# Refining a minibinder against a BadM/Rrf2 family regulator

Target sequence: MNGIFQVSEAISLALHGMGILALAGKRMRIREMAKAVEASEAHMAKVFQRLVRAGLVGSVRGPAGGFELLKKPSEISLYVVYRAIEGDLRPKSCVLGLSRCPFRECMFGDFPNRVYEEFTDHLKSRSLGELVGFEDETSGRGWIDGSQGNAQDNNHRQG

Starting binder sequence: SEEVVRLFEELMEIAREYEFPRRVYNNFRSQREMARQGDPGLNYMARMFRNLFEALANQETGEQKRVFERMVAIYDRIIALVRAAQS

In silico complex, binder last:
Amino acid sequence: MNGIFQVSEAISLALHGMGILALAGKRMRIREMAKAVEASEAHMAKVFQRLVRAGLVGSVRGPAGGFELLKKPSEISLYVVYRAIEGDLRPKSCVLGLSRCPFRECMFGDFPNRVYEEFTDHLKSRSLGELVGFEDETSGRGWIDGSQGNAQDNNHRQG
Amino acid sequence: SEEVVRLFEELMEIAREYEFPRRVYNNFRSQREMARQGDPGLNYMARMFRNLFEALANQETGEQKRVFERMVAIYDRIIALVRAAQS
């Protein structure tokens, strides 16, 4: 248990894996992403299949294949990533998991809903782009060397 | 430590010289600040970036490969120093 909220390993892998794709700015294989975040390939692959189903990541097969972001990092809210992995996790009827509450009123009142709303509002207010320091641009850039696109990267430097 | 800070400044200089994307330069600057503050998260960030540059080097040839390999070497030094300071 880490802190008052449990963030699943799947959410961590999704955010860090998508962060790696955003930083790289190019397609990456699952093995490479898994190594970068120090996770198993099998677990990372399962997480990324959920991201593919959600339309956040594309998958390309073959020797030059791998995964890539389908939207600009600035257009991907952390809430959309959270929802893609956990689904709609609005608190159920009972925090304790009881099918029937033995009390006349819930001992927690509306507190679980308020916590959920604050949590999801925070995620909606943040983007993957903010998380990785991505600056919006009109064209994809490769890295330096041998690429004609390297000359364009000067326009995106900020101190 | 001051040596770790200097190594991040070397990474930033390489990023500027070779026209790395702004997002990369900004992350080096952020990690340098973590080093100045003794932030315990620096170890994980440095390992993640080290492994990212290794993956990028493996996808490339020529000078681009050599530059990424240089970044890996610098990160290996950073990681060693960060671990030594925590022992």

The target was a bacterial transcriptional regulator of the BadM/Rrf2 family, and the binder an 87-residue helical miniprotein. Every structure and binding outcome here was computed, not measured.

The binder's third helix laid Met48, Phe49 and Leu52 against target Ile20 and Leu23, while its Arg47, Glu54 and Glu60 paired with target Glu38, Lys35 and Lys26. From the second helix, binder Arg23 and Asn27 hydrogen-bonded to the target's backbone. Several binder side chains also met target Trp143.

## 1. Glu19 to Arg, Gln59 to Pro

The predicted consequence of Glu19 to Arg and Gln59 to Pro for complex formation was negligible. Arg19 only grazed target Asn154. Proline, unable to donate a hydrogen bond, gave up the link to target Glu32, and binder Glu60 lost its salt bridge to target Lys26. The contacts did not explain why these losses were tolerated.

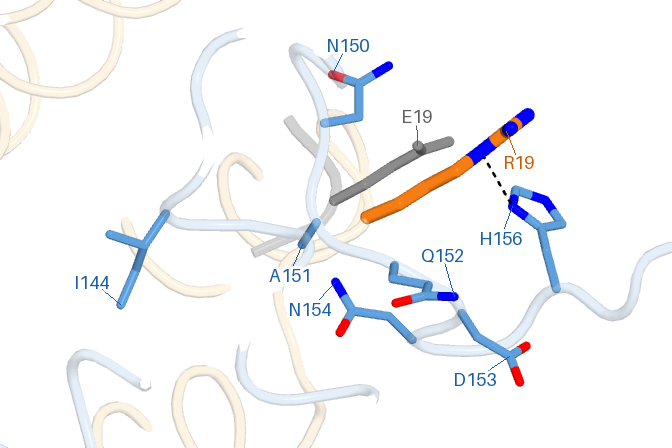
Glu19 to Arg near target Asn154, with the old side chain gray, the new one orange and target residues blue. Dashes in these pictures mark polar contacts in a single prediction; the discussion ignores those that don't recur across predictions.

## 2. Asn26 to Asp, Glu60 to Tyr

Introduced together, Asn26 to Asp and Glu60 to Tyr were a setback for predicted binding. Position 26 still brushed target Gly133. Tyr60 traded the salt bridge with target Lys26 for contact with Asn150, and the binder shifted. The lost charge pair may have contributed, although mutant 1 had tolerated that loss.

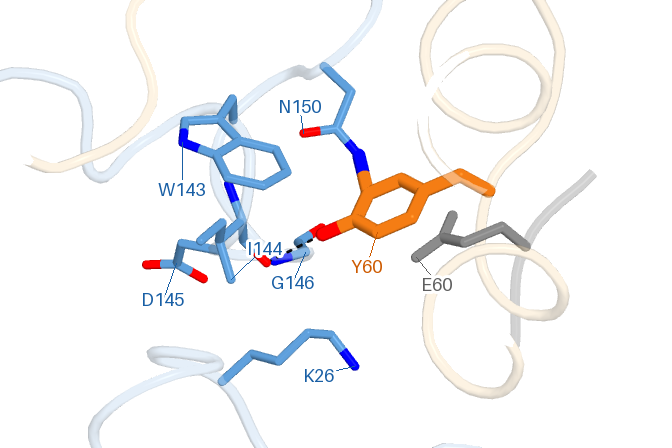
Glu60 to Tyr, with target Lys26 and Asn150.

## 3. Gln59 to Lys

The Gln59 to Lys mutant looked like an improvement in modelled binding. A neutral hydrogen bond to target Glu32 became a salt bridge, and this charge match probably outweighed binder Leu52 losing touch with target Met28. The mutant became the running best.

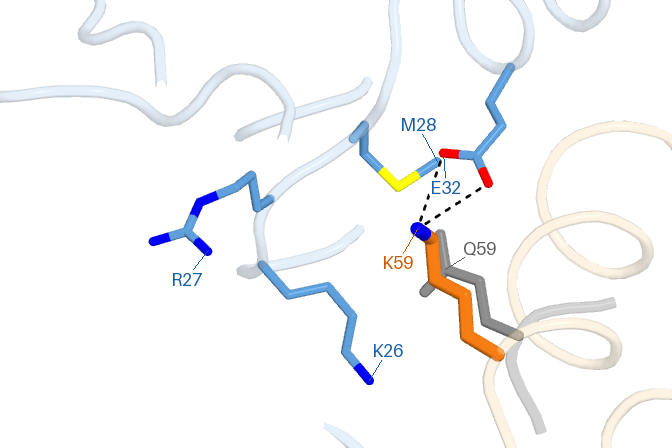
Gln59 to Lys, with target Met28 and Glu32.

## 4. Glu19 to Phe, Tyr44 to Ala, Ala55 to Ser

Carrying Glu19 to Phe, Tyr44 to Ala and Ala55 to Ser, the binder was predicted to bind far worse than the running best. Tyr44, which by now leaned on target Val37 and hydrogen-bonded to its backbone, lost both interactions as alanine. Phe19 merely skimmed target Trp143 and Asp145, while Ser55 stayed against Glu32. No single mutation could be blamed.

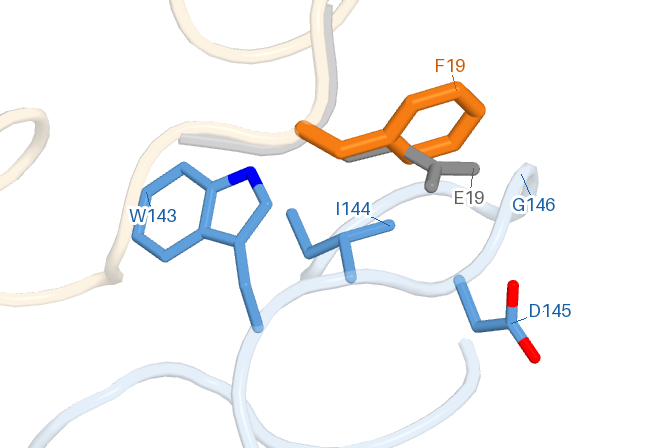
Glu19 to Phe near target Trp143 and Asp145, with the old binder overlaid on the new pose.

## 5. Glu17 to Asp, Glu19 to Arg, Arg23 to Lys

Glu17 to Asp, Glu19 to Arg and Arg23 to Lys were flagged for a predicted affinity loss. Positions 17 and 19 hardly engaged the target. Arg23 had hydrogen-bonded to the backbone of target Ala22 and Leu23, whereas Lys23 kept only its contact with Phe134. Lysine preserves the charge but lacks arginine's broad array of donors, a plausible cause. Binder Tyr44 also left target Val37.

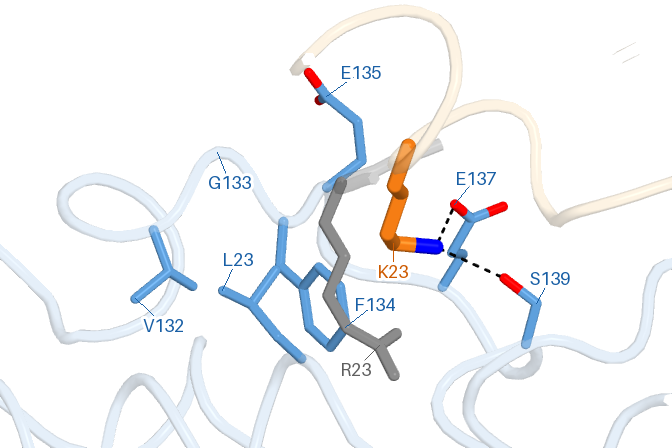
Arg23 to Lys, with target Leu23, Gly133 and Phe134.

## 6. Phe20 to Tyr, Leu52 to Glu, Glu54 to Gln

With Phe20 to Tyr, Leu52 to Glu and Glu54 to Gln in place, predicted binding fell sharply, and the binder could not be placed reliably. Phe20 had rested on target Trp143 and Ile144, Leu52 on Ile20, and Glu54 had paired with Lys35. Forcing a carboxylate against a hydrophobic patch was the likeliest problem, though it was not isolated.

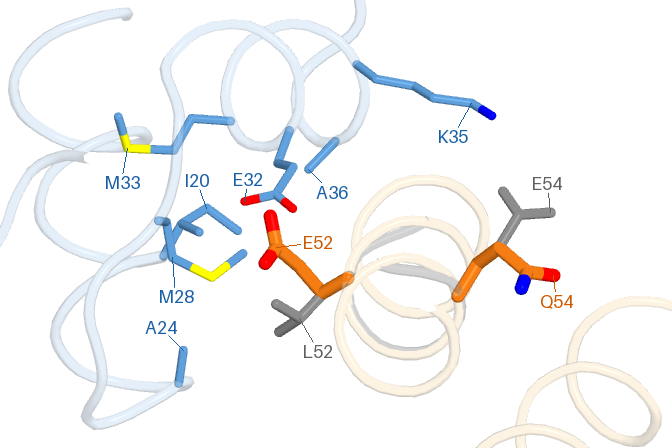
Leu52 to Glu and Glu54 to Gln, overlaid on the earlier pose beside target Ile20 and Lys35.

## 7. Arg47 to His, Asn51 to Tyr, Phe68 to Leu

For Arg47 to His, Asn51 to Tyr and Phe68 to Leu, the computed consequence was weaker binding. His47 gained a hydrogen bond to the backbone of target Lys35 but lost the salt bridge to Glu38. Tyr51 gave up its own bond to that backbone, and Leu68 fell short of target Trp143. Any of these losses could have mattered in the shifted pose.

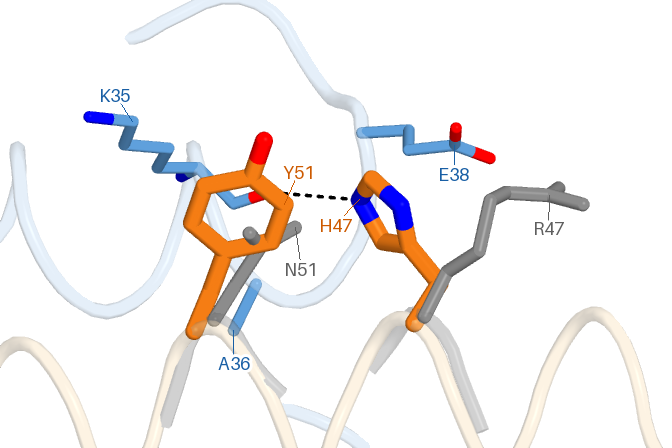
Asn51 to Tyr and Arg47 to His, with target Lys35, Ala36 and Glu38.

## 8. Phe20 to Ile, Tyr44 to Arg

Introducing Phe20 to Ile and Tyr44 to Arg improved predicted binding. Curiously, both new residues made less contact: Ile20 just brushed target Ile144, and Arg44 just brushed Val37. The binder moved, bringing its Leu52 onto target Leu23, so better seating of the third helix may have been responsible. This became the running best.

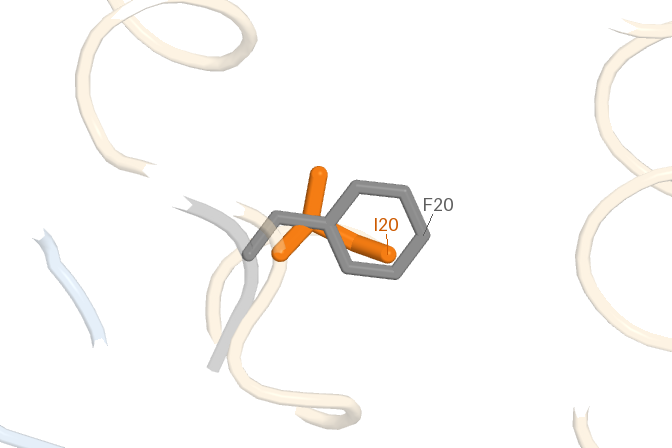
Phe20 to Ile, with the old binder overlaid on the new pose and no target residue close enough to draw.

## 9. Arg22 to Phe, Arg23 to Ala, Glu60 to Lys

The mutant combining Arg22 to Phe, Arg23 to Ala and Glu60 to Lys looked like a large step backward in predicted binding. No dependable complex emerged. The mutations removed Arg23's backbone hydrogen bonds and the side chains that paired with target Glu135 and Lys26. Lys60 might also have repelled Lys26.

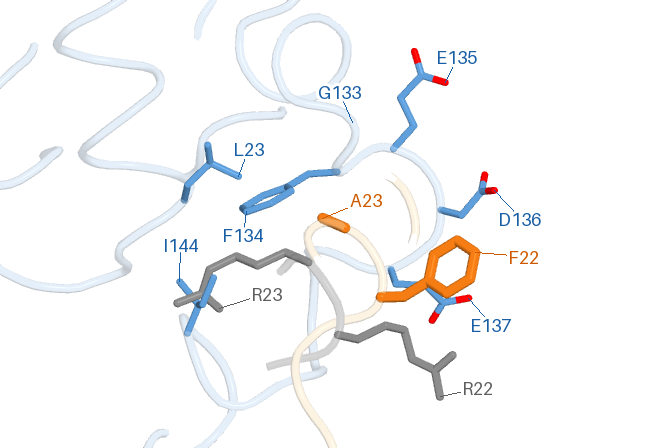
Arg23 to Ala and Arg22 to Phe, with target Leu23, Phe134 and Glu135.

## 10. Glu33 to Gln

Carrying Glu33 to Gln, the binder was expected to bind like the running best, which was kept. Neither side chain held a lasting target contact, so removing this charge apparently mattered little, even though the pose moved.

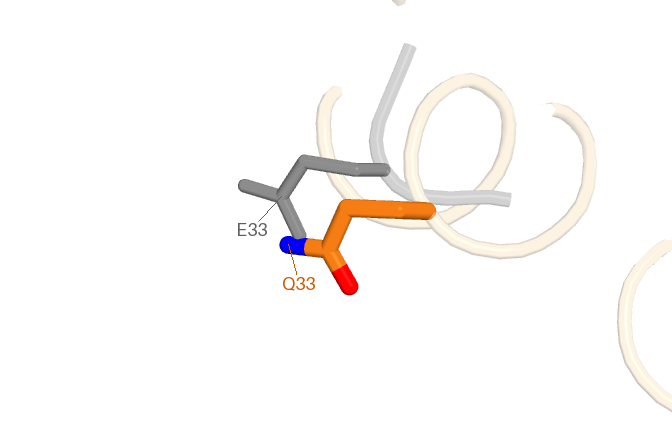
Glu33 to Gln, with no target residue close enough to draw.

## 11. Ile20 to Val

Ile20 to Val registered as neutral for predicted affinity. The shorter side chain gave up only a glancing contact with target Ile144, suggesting that this loop position carried little load.

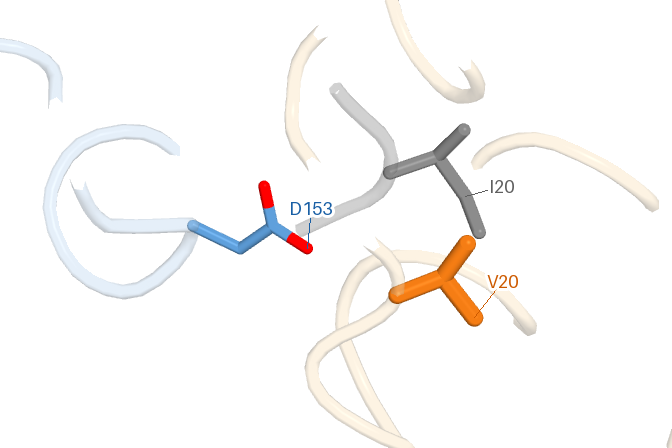
Ile20 to Val, with target Asp153.

## 12. Arg22 to Pro, Arg23 to His, Arg47 to Lys

With Arg22 to Pro, Arg23 to His and Arg47 to Lys in place, modelled binding fell. Lys47 preserved the salt bridge to target Glu38, but Pro22 lost the one to Glu135. His23 still lay against target Leu23 and Phe134 without making arginine's backbone hydrogen bonds. As in mutant 5, filling the space did not seem sufficient.

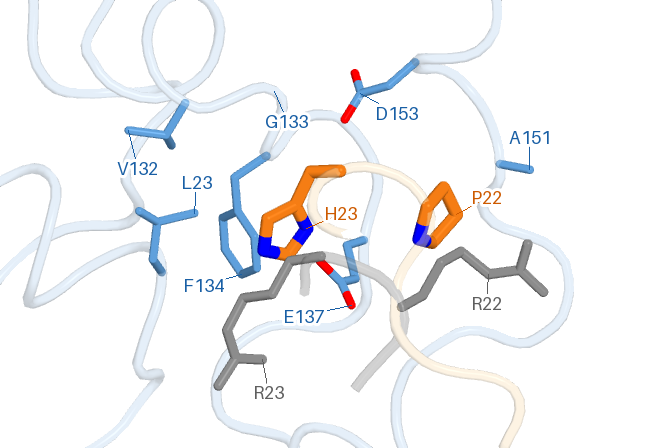
Arg23 to His and Arg22 to Pro, with target Leu23, Gly133 and Phe134.

## 13. Glu19 to Gly, Val24 to Phe, Val67 to Ala

Glu19 to Gly, Val24 to Phe and Val67 to Ala brought a predicted gain in complex formation. The larger Phe24 settled onto target Leu23, which valine had scarcely reached, while positions 19 and 67 offered little or no contact. As the binder shifted, its Arg23 and Leu56 engaged target Ala24, its Lys59 met Met28, and its Pro21 left Trp143. Fuller hydrophobic packing was a plausible explanation, but Phe24 was not tested alone. This became the running best.

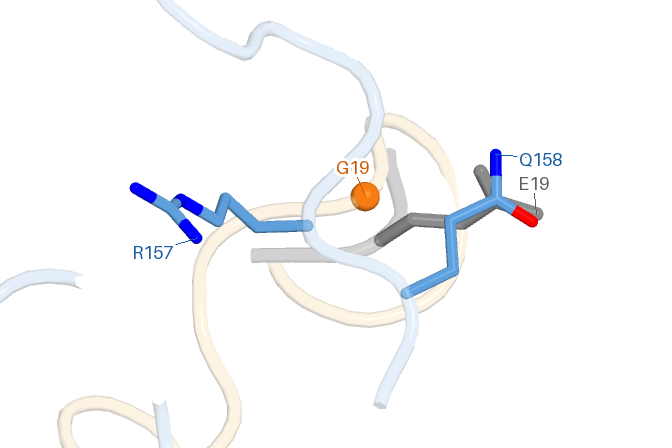
Glu19 to Gly near target Arg157 and Gln158, with the old binder overlaid on the new pose.

## 14. Met45 to Lys

Introduced into this binder, Met45 to Lys was a neutral change for computed binding. Although on the third helix, neither residue held on to the target. The pose shifted, and binder Lys59 lost a hydrogen bond to the backbone of target Arg27 without evident cost.

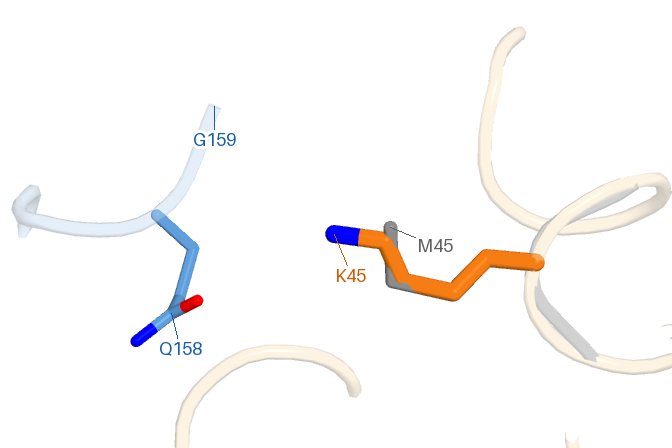
Met45 to Lys near target Gln158 and Gly159, with the old binder overlaid on the new pose.

## 15. Ile20 to Tyr, Arg22 to Glu, Arg44 to Asn

The mutant with Ile20 to Tyr, Arg22 to Glu and Arg44 to Asn looked like a wash for predicted binding. All three positions were marginal by now, with Arg22 only skimming target Glu135 and Glu137, which may explain why charge reversal was tolerated. Binder Phe24 also left target Leu23, and the contacts to Ala24 lapsed, casting doubt on their importance in mutant 13.

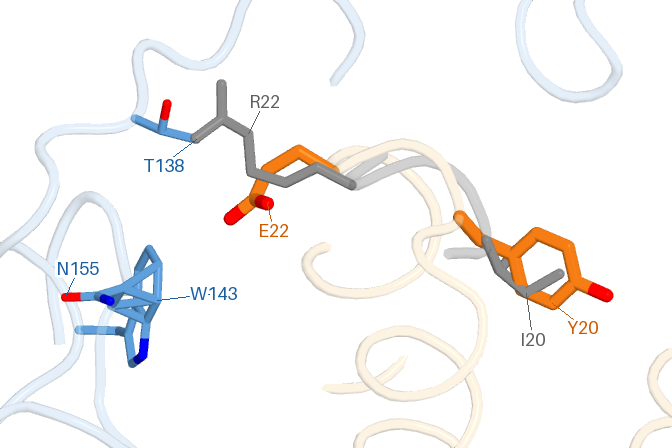
Arg22 to Glu and Ile20 to Tyr, with target Thr138, Trp143 and Asn155 and the old binder overlaid on the new pose.

## 16. Gln64 to Ile

Carrying Gln64 to Ile, the binder was predicted to match the running best, which was kept. The pose moved, but this fourth-helix position made no sustained target contact, whether polar or hydrophobic.

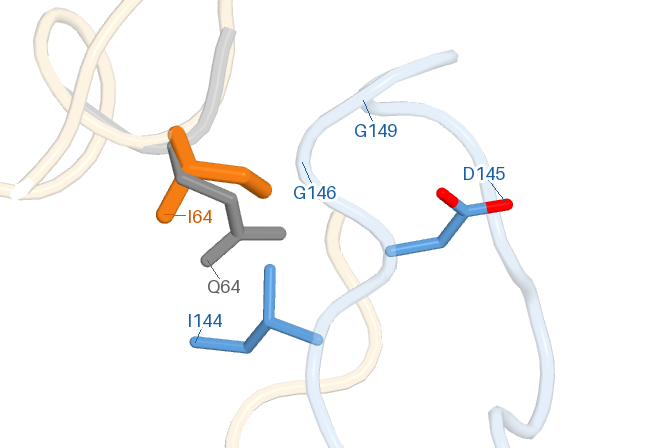
Gln64 to Ile near target Ile144 and Asp145, with the old binder overlaid on the new pose.

## What the target wants

Mutant 13 was the overall best, with a confidently modelled interface and far better predicted binding than the start. It carried Glu19 to Gly, Phe20 to Ile, Val24 to Phe, Tyr44 to Arg, Gln59 to Lys and Val67 to Ala.

Final binder sequence: SEEVVRLFEELMEIAREYGIPRRFYNNFRSQREMARQGDPGLNRMARMFRNLFEALANKETGEQKRAFERMVAIYDRIIALVRAAQS

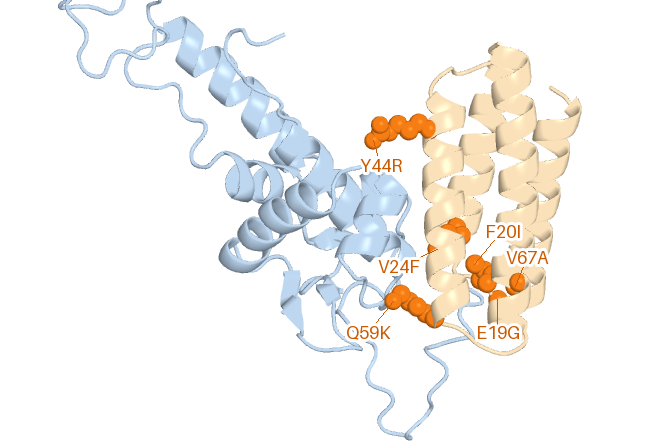
The final complex, with the target pale blue, the binder pale orange and side chains that differ from the start as orange spheres.

The predictions favored hydrophobic binder residues at 48, 49, 52 and 56, probably helped by Phe24, covering target Ile20, Leu23 and Ala24. Around these they favored matched charges: binder Arg47, Glu54, Lys59 and Glu60 facing target Glu38, Lys35, Glu32 and Lys26. Of these, only Lys59 was tested alone.

They also favored hydrogen bonds to the target's backbone from binder Arg23, Asn27 and Asn51. Every mutant replacing Arg23 fared worse, though each carried other mutations too. Binder positions 20, 33, 45 and 64 tolerated change, and contact with target Trp143 appeared dispensable. The predictions argued against replacing Arg23, putting a charge at position 52, or stripping several polar partnerships at once.